The surface this binder covers is a largely hydrophobic helical face, bordered by an exposed strand edge and the loops around it. It belongs to the pEK499-p136 HEPN domain-containing protein from Mesorhizobium.

Target sequence, possibly one domain of the protein: MRDLMATVGELLLLWGFLETTIRKRLAAIHAAEGKPPTKTPVLARWLHVEAERGDPRLAQLFADIEEVATLRNCLAHGLSSASANPWRGEEAAVVCLMHDGSRRRFTIGEMQDAKDHLHVITNRVHDLGV

Starting minibinder, 78 residues: QYFYMNFEGLEVTEEMLEEMLEELEYLAEKYDNDDIKFSYEFFKSFYYAMKEYDLDNEGAKKFLALVYAYAKYKAKQQ

In silico complex, binder last:
Amino acid sequence: MRDLMATVGELLLLWGFLETTIRKRLAAIHAAEGKPPTKTPVLARWLHVEAERGDPRLAQLFADIEEVATLRNCLAHGLSSASANPWRGEEAAVVCLMHDGSRRRFTIGEMQDAKDHLHVITNRVHDLGV
Amino acid sequence: QYFYMNFEGLEVTEEMLEEMLEELEYLAEKYDNDDIKFSYEFFKSFYYAMKEYDLDNEGAKKFLALVYAYAKYKAKQQ
């Protein structure tokens, strides 16, 4: 149970850090172009702005972000249940209600993989530079 | 001995989270149990981070309720 709690908590926190990083990048781009900040959702606005700039690295980065965003959005908006087996730690899981009404189970291993991927994604966003 | 929590129909308010945090502090002082102490420190740290990093959403509040329920489950085994 500790590992499940730590994994879910870190996923949610790392997503918050990623959004902050993206928000800072948008602010820098808008400042450089003399444009005011926007109120639209951070990821959707960033996709629009960077698509106009035509950087091919961003297509791959957006695909990777969207893959992790599915799990994070399920945790943030669809968390339905959680369970753990103290003798079989790998059976720890959450069940989420998906947008289409179906239920999906995410194991601790799947969430740990998404967490690790989110670390890589955040570093790639930082590496885009100014 | 399996731990299970269902969040369907659960609404977690900030007032409930503050009450949970107070009870967790009490339980962590009362019981010499690493799982309860971990749950208290984790809940406290995440609750404060939730306000700083714009994590104040339904899933984050339910997640804190999970941490609280686990600590209560461990306390009942004492």
């Amino acid at each position: 149970m500790r590992d499940l709690m730590a994994t879910v908590g870190e996923l949610l926190l790392l997503w918050g850090f990623l959004e902050t990083t993206i928000r800072k990048r948008l602010a820098a781009i808008h400042a450089a172009e003399g444009k005011p900040p926007t109120k639209t959702p951070v990821l959707a606005r960033w996709l629009h702005v960077e698509a106009e700039r035509g950087d091919p690295r961003l297509a791959q980065l957006f695909a990777d972000i969207e893959e992790v965003a599915t799990l994070r959005n399920c945790l943030a908006h669809g968390l339905s249940s959680a369970s753990a087996n103290p003798w079989r730690g790998e059976e720890a899981a959450v069940v989420c209600l998906m947008h289409d009404g179906s239920r999906r189970r995410f194991t601790i291993g799947e969430m740990q993989d998404a967490k690790d991927h989110l670390h890589v994604i955040t570093n790639r966003v930082h590496d885009l530079g100014v | 001995q399996y731990f299970y929590m269902n969040f369907e129909g659960l609404e977690v308010t900030e007032e409930m989270l503050e009450e949970m945090l107070e009870e967790l502090e009490y339980l962590a002082e009362k019981y010499d149990n690493d799982d309860i102490k971990f749950s208290y420190e984790f809940f406290k740290s995440f609750y404060y981070a939730m306000k700083e990093y714009d994590l104040d959403n339904e899933g984050a509040k339910k997640f804190l309720a999970l941490v609280y329920a686990y600590a209560k489950y461990k306390a009942k085994q004492q």

Every structure and binding effect described here is a computed prediction, not a measurement.

At the start, the binder's first strand and the loop after it form backbone hydrogen bonds with target S80, A82 and A84. Its second and third helices cover the target's N-terminal stretch, from M1 to L13. Each design is made from the incumbent, the best design so far, and compared with it.

## Design 1: E8Q

How does E8Q look for binding?

Result: Unremarkable, with predicted binding about the same. Binder E8, in the loop after the first strand, forms a hydrogen bond with target S80 and a salt bridge with target R103. Glutamine, similar in size but uncharged, only grazes both. These polar links apparently add little, perhaps because water competes for them. The incumbent keeps E8.

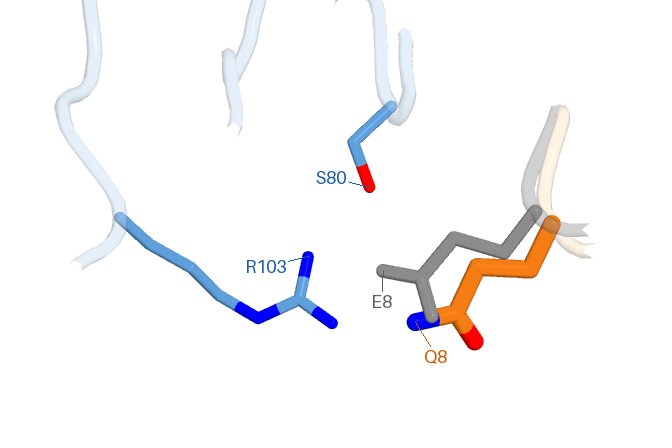
E8Q beside target S80 and R103, with the old side chain in gray, the new one in orange and target residues in blue. The close-ups each come from a single predicted structure, whose polar contacts are dashed; the text follows the consensus of the predictions, so the two can differ.

## Design 2: K62E

Does K62E weaken or strengthen the association of the binder with the target?

Result: It greatly weakens the predicted association. K62, on the binder's third helix, only brushes target L79, yet with glutamate there the binder can no longer be placed reliably. So slight a contact does not explain the loss, though reversing the charge may disturb the local electrostatics. K62 stays.

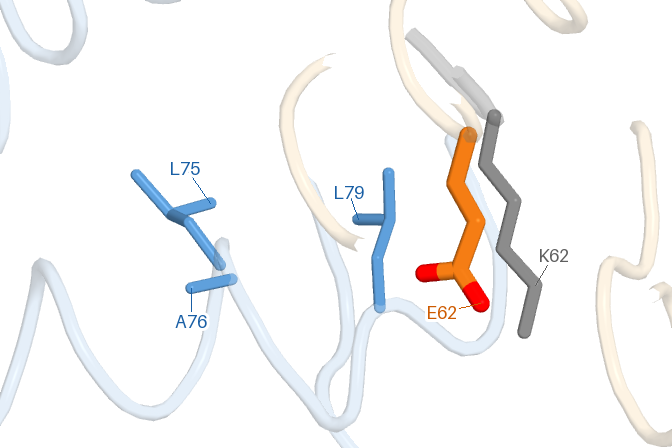
K62E with target L75, A76 and L79.

## Design 3: Y2Q and L55E

What is the expected binding outcome of Y2Q together with L55E?

Result: Probably much diminished binding. Both residues sit in binder loops: Y2 rests against target N85 and hydrogen-bonds to it, while L55 lies on target L12 and L13. The variant has no dependable bound arrangement. A carboxylate facing two leucines is a plausible cause, since it would shed water without gaining a partner, but the two mutations are not separated here. Neither is kept.

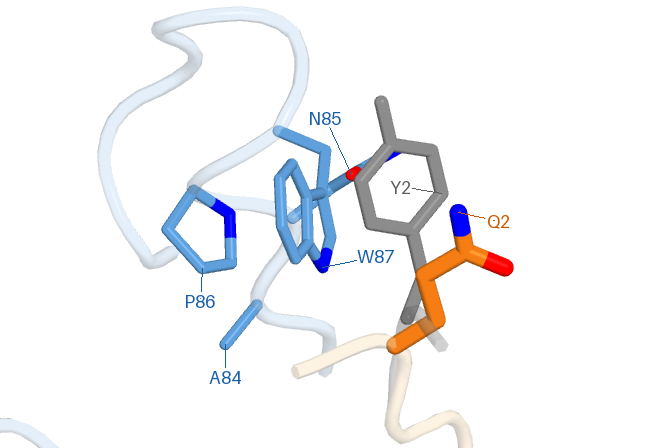
Y2Q near target A84, N85, P86 and W87.

## Design 4: L66H

How does L66H alter the way the binder recognises the target?

Result: Predicted recognition worsens sharply. From the binder's third helix, L66 fits against target M1 and A82, between the N-terminus and the strand edge. With histidine, the binder's position becomes uncertain. A flat, polar ring probably suits this nonpolar junction poorly, and the incumbent retains leucine.

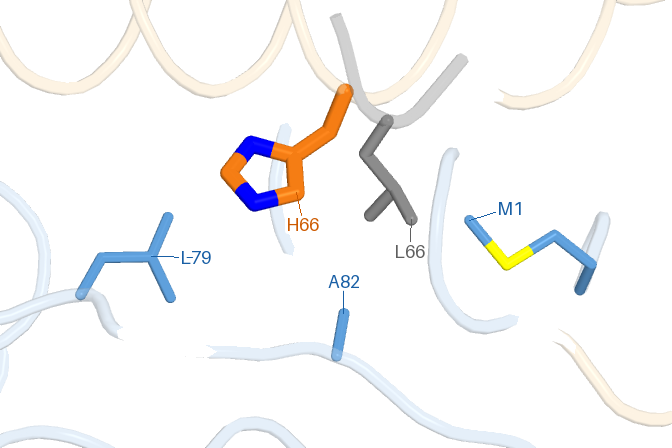
L66H among target M1, L79 and A82.

## Design 5: F38V

Is F38V an upgrade over the incumbent for binding?

Result: No, it is a predicted downgrade. F38, on the binder's second helix, covers target R2 and M5. The shorter valine still reaches R2 but loses the methionine, which suggests that this position needs enough bulk to span both. The mutation is dropped.

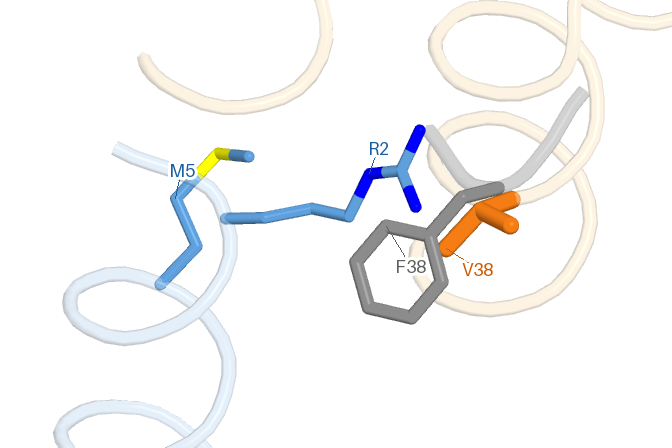
F38V opposite target R2 and M5.

## Design 6: F3Q and E8Y

How do F3Q and E8Y look for binding?

Result: Very poor; modelled binding deteriorates severely. In the incumbent, F3 on the first strand leans on target M1 and pairs its backbone with target A84, while E8 engages target S80 and R103. No trustworthy complex emerges for the variant. Glutamine could in principle keep the backbone bond, so the lost aromatic packing is a suspect, although the bulky tyrosine may also contribute. Both mutations are discarded.

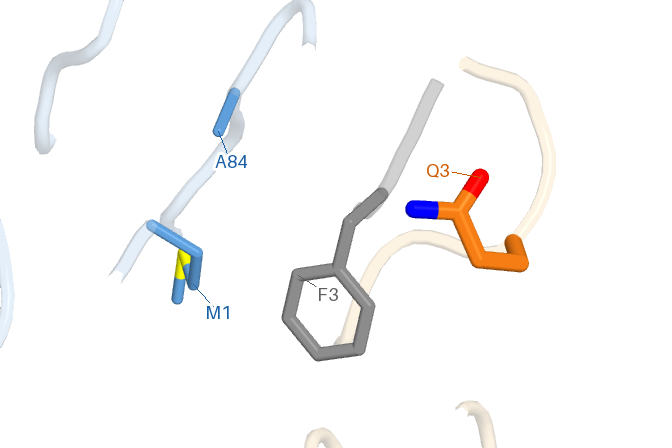
F3Q with target M1 and A84, the variant overlaid on the incumbent's pose.

## Design 7: Y2Q and E8N

Does the variant with Y2Q and E8N weaken or strengthen the association?

Result: It weakens it in the model. Binder Q2 lacks the tyrosine's hydrogen bond and packing with target N85, and merely skims A84 and N85. Binder N8 loses the salt bridge and is left in faint contact with target S80. Since E8Q gives up the same bonds at no evident cost, Y2Q is the likelier cause, though asparagine need not behave like glutamine. The incumbent is unchanged.

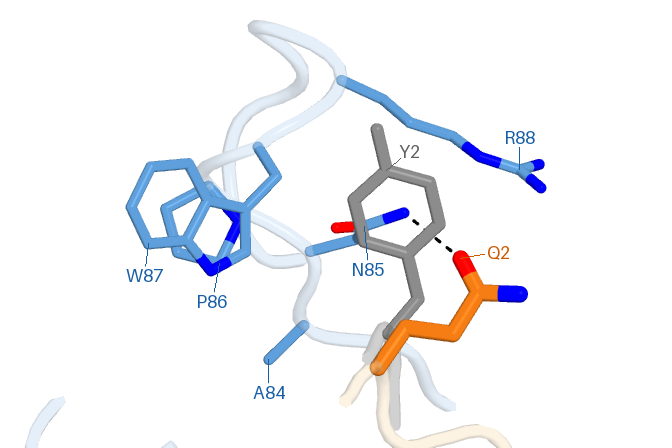
Y2Q alongside target A84, N85, P86, W87 and R88.

## Design 8: F7D and F46L

What should we expect for binding from F7D with F46L?

Result: Probably a large loss. F7, in a binder loop, lies across target L79, S80 and S81 and makes a backbone hydrogen bond with S80. F46, on the second helix, covers target G9, L12 and L13. With both rings gone, the model cannot settle on a placement. One mutation puts a charge into a packed site and the other trims a hydrophobic side chain, so either could matter. Neither goes forward.

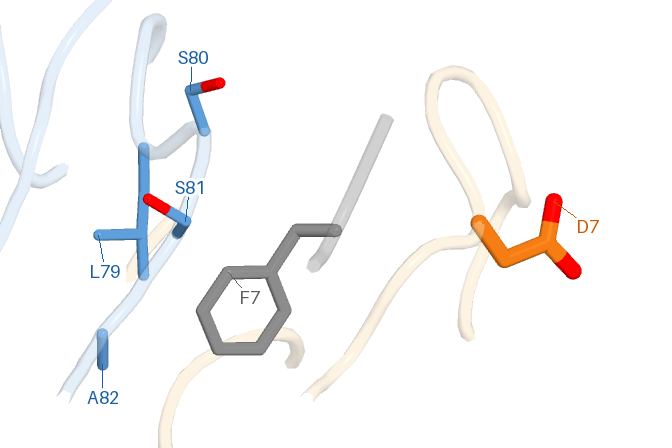
F7D with target L79, S80, S81 and A82, the variant overlaid on the incumbent's pose.

## Design 9: F7N

How does F7N alone alter recognition of the target?

Result: Computed recognition becomes far worse. Where the binder's phenylalanine lies along target L79 to S81, asparagine yields no reliable docking. Because F46 is intact and no charge is added, replacing this ring with a small polar group is enough to do the damage. The ring probably helps hold the neighbouring backbone against the target's strand. F7 remains.

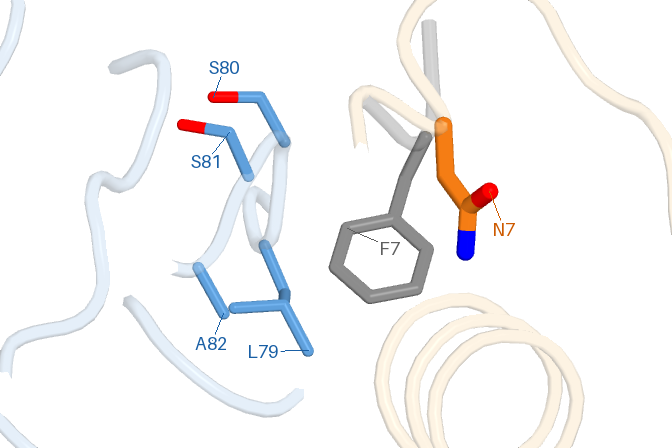
F7N against target L79, S80, S81 and A82.

## Design 10: F38W

Is F38W an upgrade over the incumbent for binding?

Result: Yes, a large predicted upgrade. On the second helix, tryptophan keeps the contacts with target R2 and M5 and extends to A6. Elsewhere, binder D35 and Y70 gain packing against target R2, and binder L66 against target M5. Valine, phenylalanine and tryptophan now rank in order of size, suggesting that a broad ring best fills this site. This design becomes the incumbent.

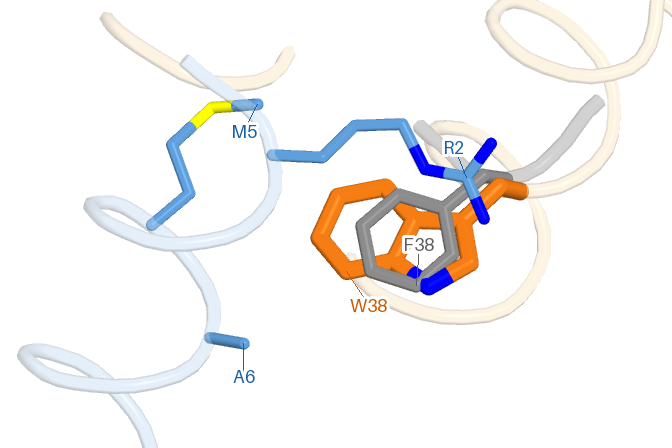
F38W opposite target R2, M5 and A6.

## Design 11: D35W and F42W

How do D35W and F42W, both on the second helix, look for binding?

Result: Poor; predicted binding deteriorates. Binder W35 lies against target R2 and M5 but cannot form the aspartate's salt bridge with R2. Position 42 shifts from target M5 and A6 to A6, G9 and L13. Binder K62 gains a hydrogen bond to the backbone of target L79, while binder Y70 loses its packing with target R2. The missing charge pair or crowding around W38 may outweigh the added surface. Neither mutation is adopted.

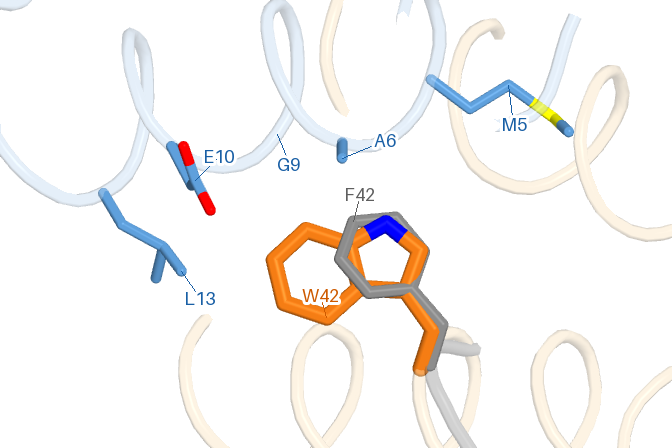
F42W along target M5, A6, G9, E10 and L13.

## Design 12: Q1N

Does Q1N weaken or strengthen the association?

Result: It does neither, by prediction. The binder's first residue rests on target P86 and W87, and the shorter asparagine hardly reaches them. Chain ends are often mobile, which may be why this contact seems dispensable. The incumbent keeps Q1.

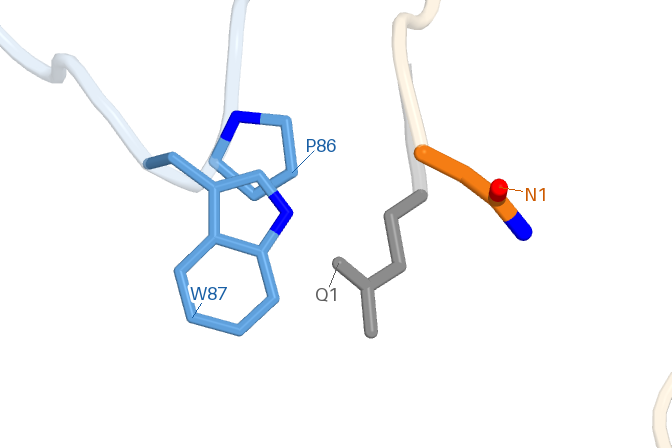
Q1N beside target P86 and W87.

## Design 13: E8W and E58L

What is the expected binding outcome of E8W with E58L?

Result: Probably greatly diminished binding. Binder W8 replaces the bonds to target S80 and R103 with glancing contact. On the third helix, E58 brushes target A76 and H77, and leucine brushes only A76. Binder L66 gains packing with target M1. These changes hardly explain so large a drop, given that E8Q is tolerated. Hydrophobic groups left poorly buried at the rim may be unfavourable. Both glutamates stay.

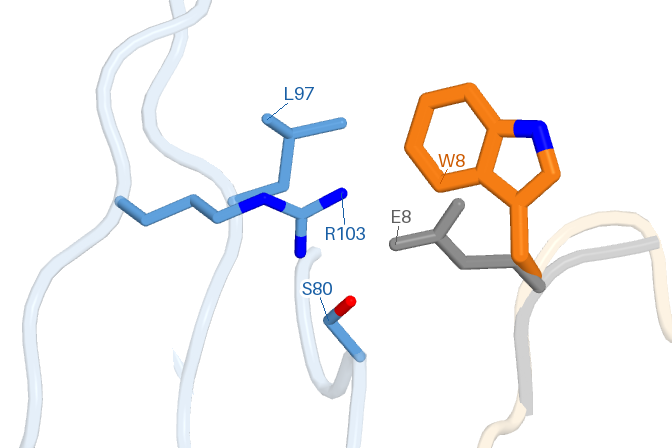
E8W near target S80, L97 and R103.

## Design 14: F63Y

How does F63Y alter the way the binder recognises the target?

Result: Modelled recognition worsens. F63, on the third helix, sits against target M5, V8 and G9. Tyrosine keeps those contacts, adds L12 and hydrogen-bonds to the backbone of target M5. Meanwhile, binder F42 trades target M5 and A6 for G9. Accommodating the hydroxyl may cost more in lost water and shifted packing than its bond repays, so extra contacts need not mean a better design. F63Y is set aside.

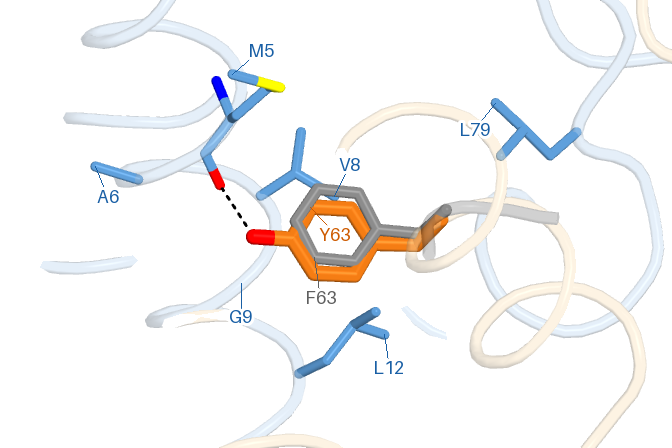
F63Y among target M5, V8, G9 and L12.

## Design 15: F63V and Y70W

Are F63V and Y70W together an upgrade over the incumbent for binding?

Result: Yes, a predicted upgrade. Both lie on the third helix. V63 retains only target V8, while W70 presents a larger ring to the tyrosine's partners, target M1, R2 and M5. Binder K62 now lies against target L79 and hydrogen-bonds to its backbone, and binder L66 gains target M1. Packing is lost between binder D35, F42 and F46 and target R2, M5 and L12, respectively.

A smaller residue at 63 and a larger one at 70 may let the helix seat better, but neither can be credited alone. Both join F38W in the new incumbent.

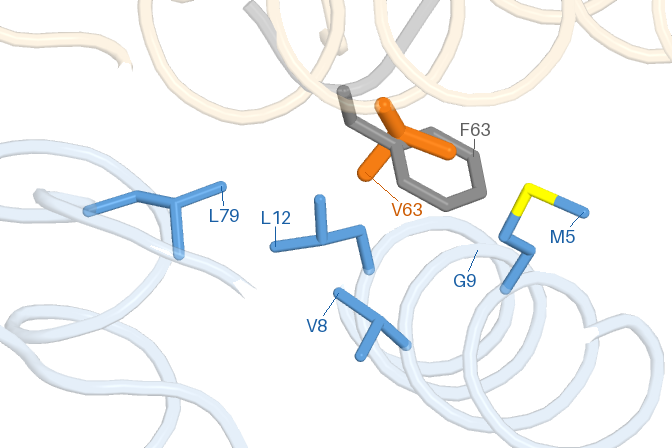
F63V with target M5, V8, G9, L12 and L79.

## Design 16: Y53M

How does Y53M look for binding?

Result: Unremarkable; computed binding is essentially unchanged. Y53, in a binder loop, lies against target F17. Methionine preserves that contact and adds target G16, so a flexible nonpolar chain seems to serve about as well as the ring. The incumbent keeps Y53.

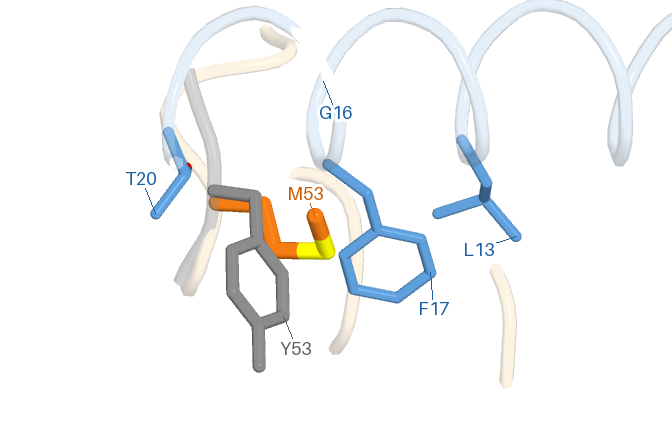
Y53M near target L13, G16, F17 and T20.

## What the target wants

The best design overall is design 15, which carries F38W, F63V and Y70W. It is predicted to bind far better than the start, and its interface is modelled with confidence.

Final sequence: QYFYMNFEGLEVTEEMLEEMLEELEYLAEKYDNDDIKWSYEFFKSFYYAMKEYDLDNEGAKKVLALVYAWAKYKAKQQ

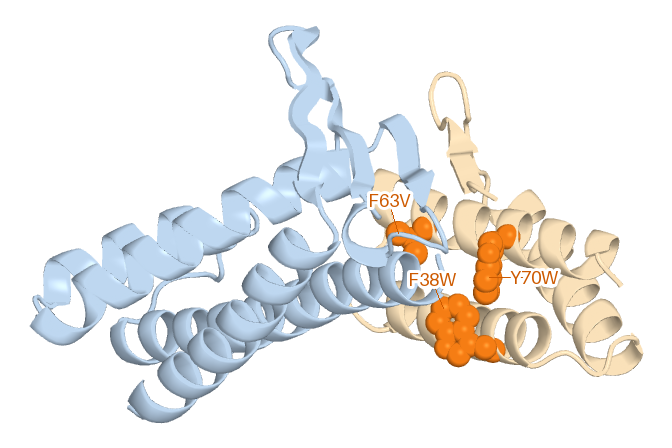
The final complex, with the target in pale blue, the binder in pale orange and the side chains that differ from the start as orange spheres.

The predictions favor broad hydrophobic cover over target M1, R2 and M5. The clearest preference is for tryptophan at binder position 38, alongside a nonpolar leucine at 66. Valine at 63 and tryptophan at 70 are favored as a pair. Along the target's strand edge, the predictions favor backbone pairing supported by phenylalanine at binder position 7.

Binder Y2, F3, F42, F46 and L55 supply further aromatic or aliphatic packing, and D35 pairs with target R2. Keeping them looks sensible, although the evidence comes only from double mutations. There is more freedom at the rim, where binder positions 1, 8 and 53 tolerate asparagine, glutamine and methionine, respectively.

The predictions argue against small polar residues at 7, valine at 38, glutamate in place of K62, tyrosine at 63 and histidine at 66. Bulky aromatics at 8 also deserve caution, though they appear only alongside other mutations.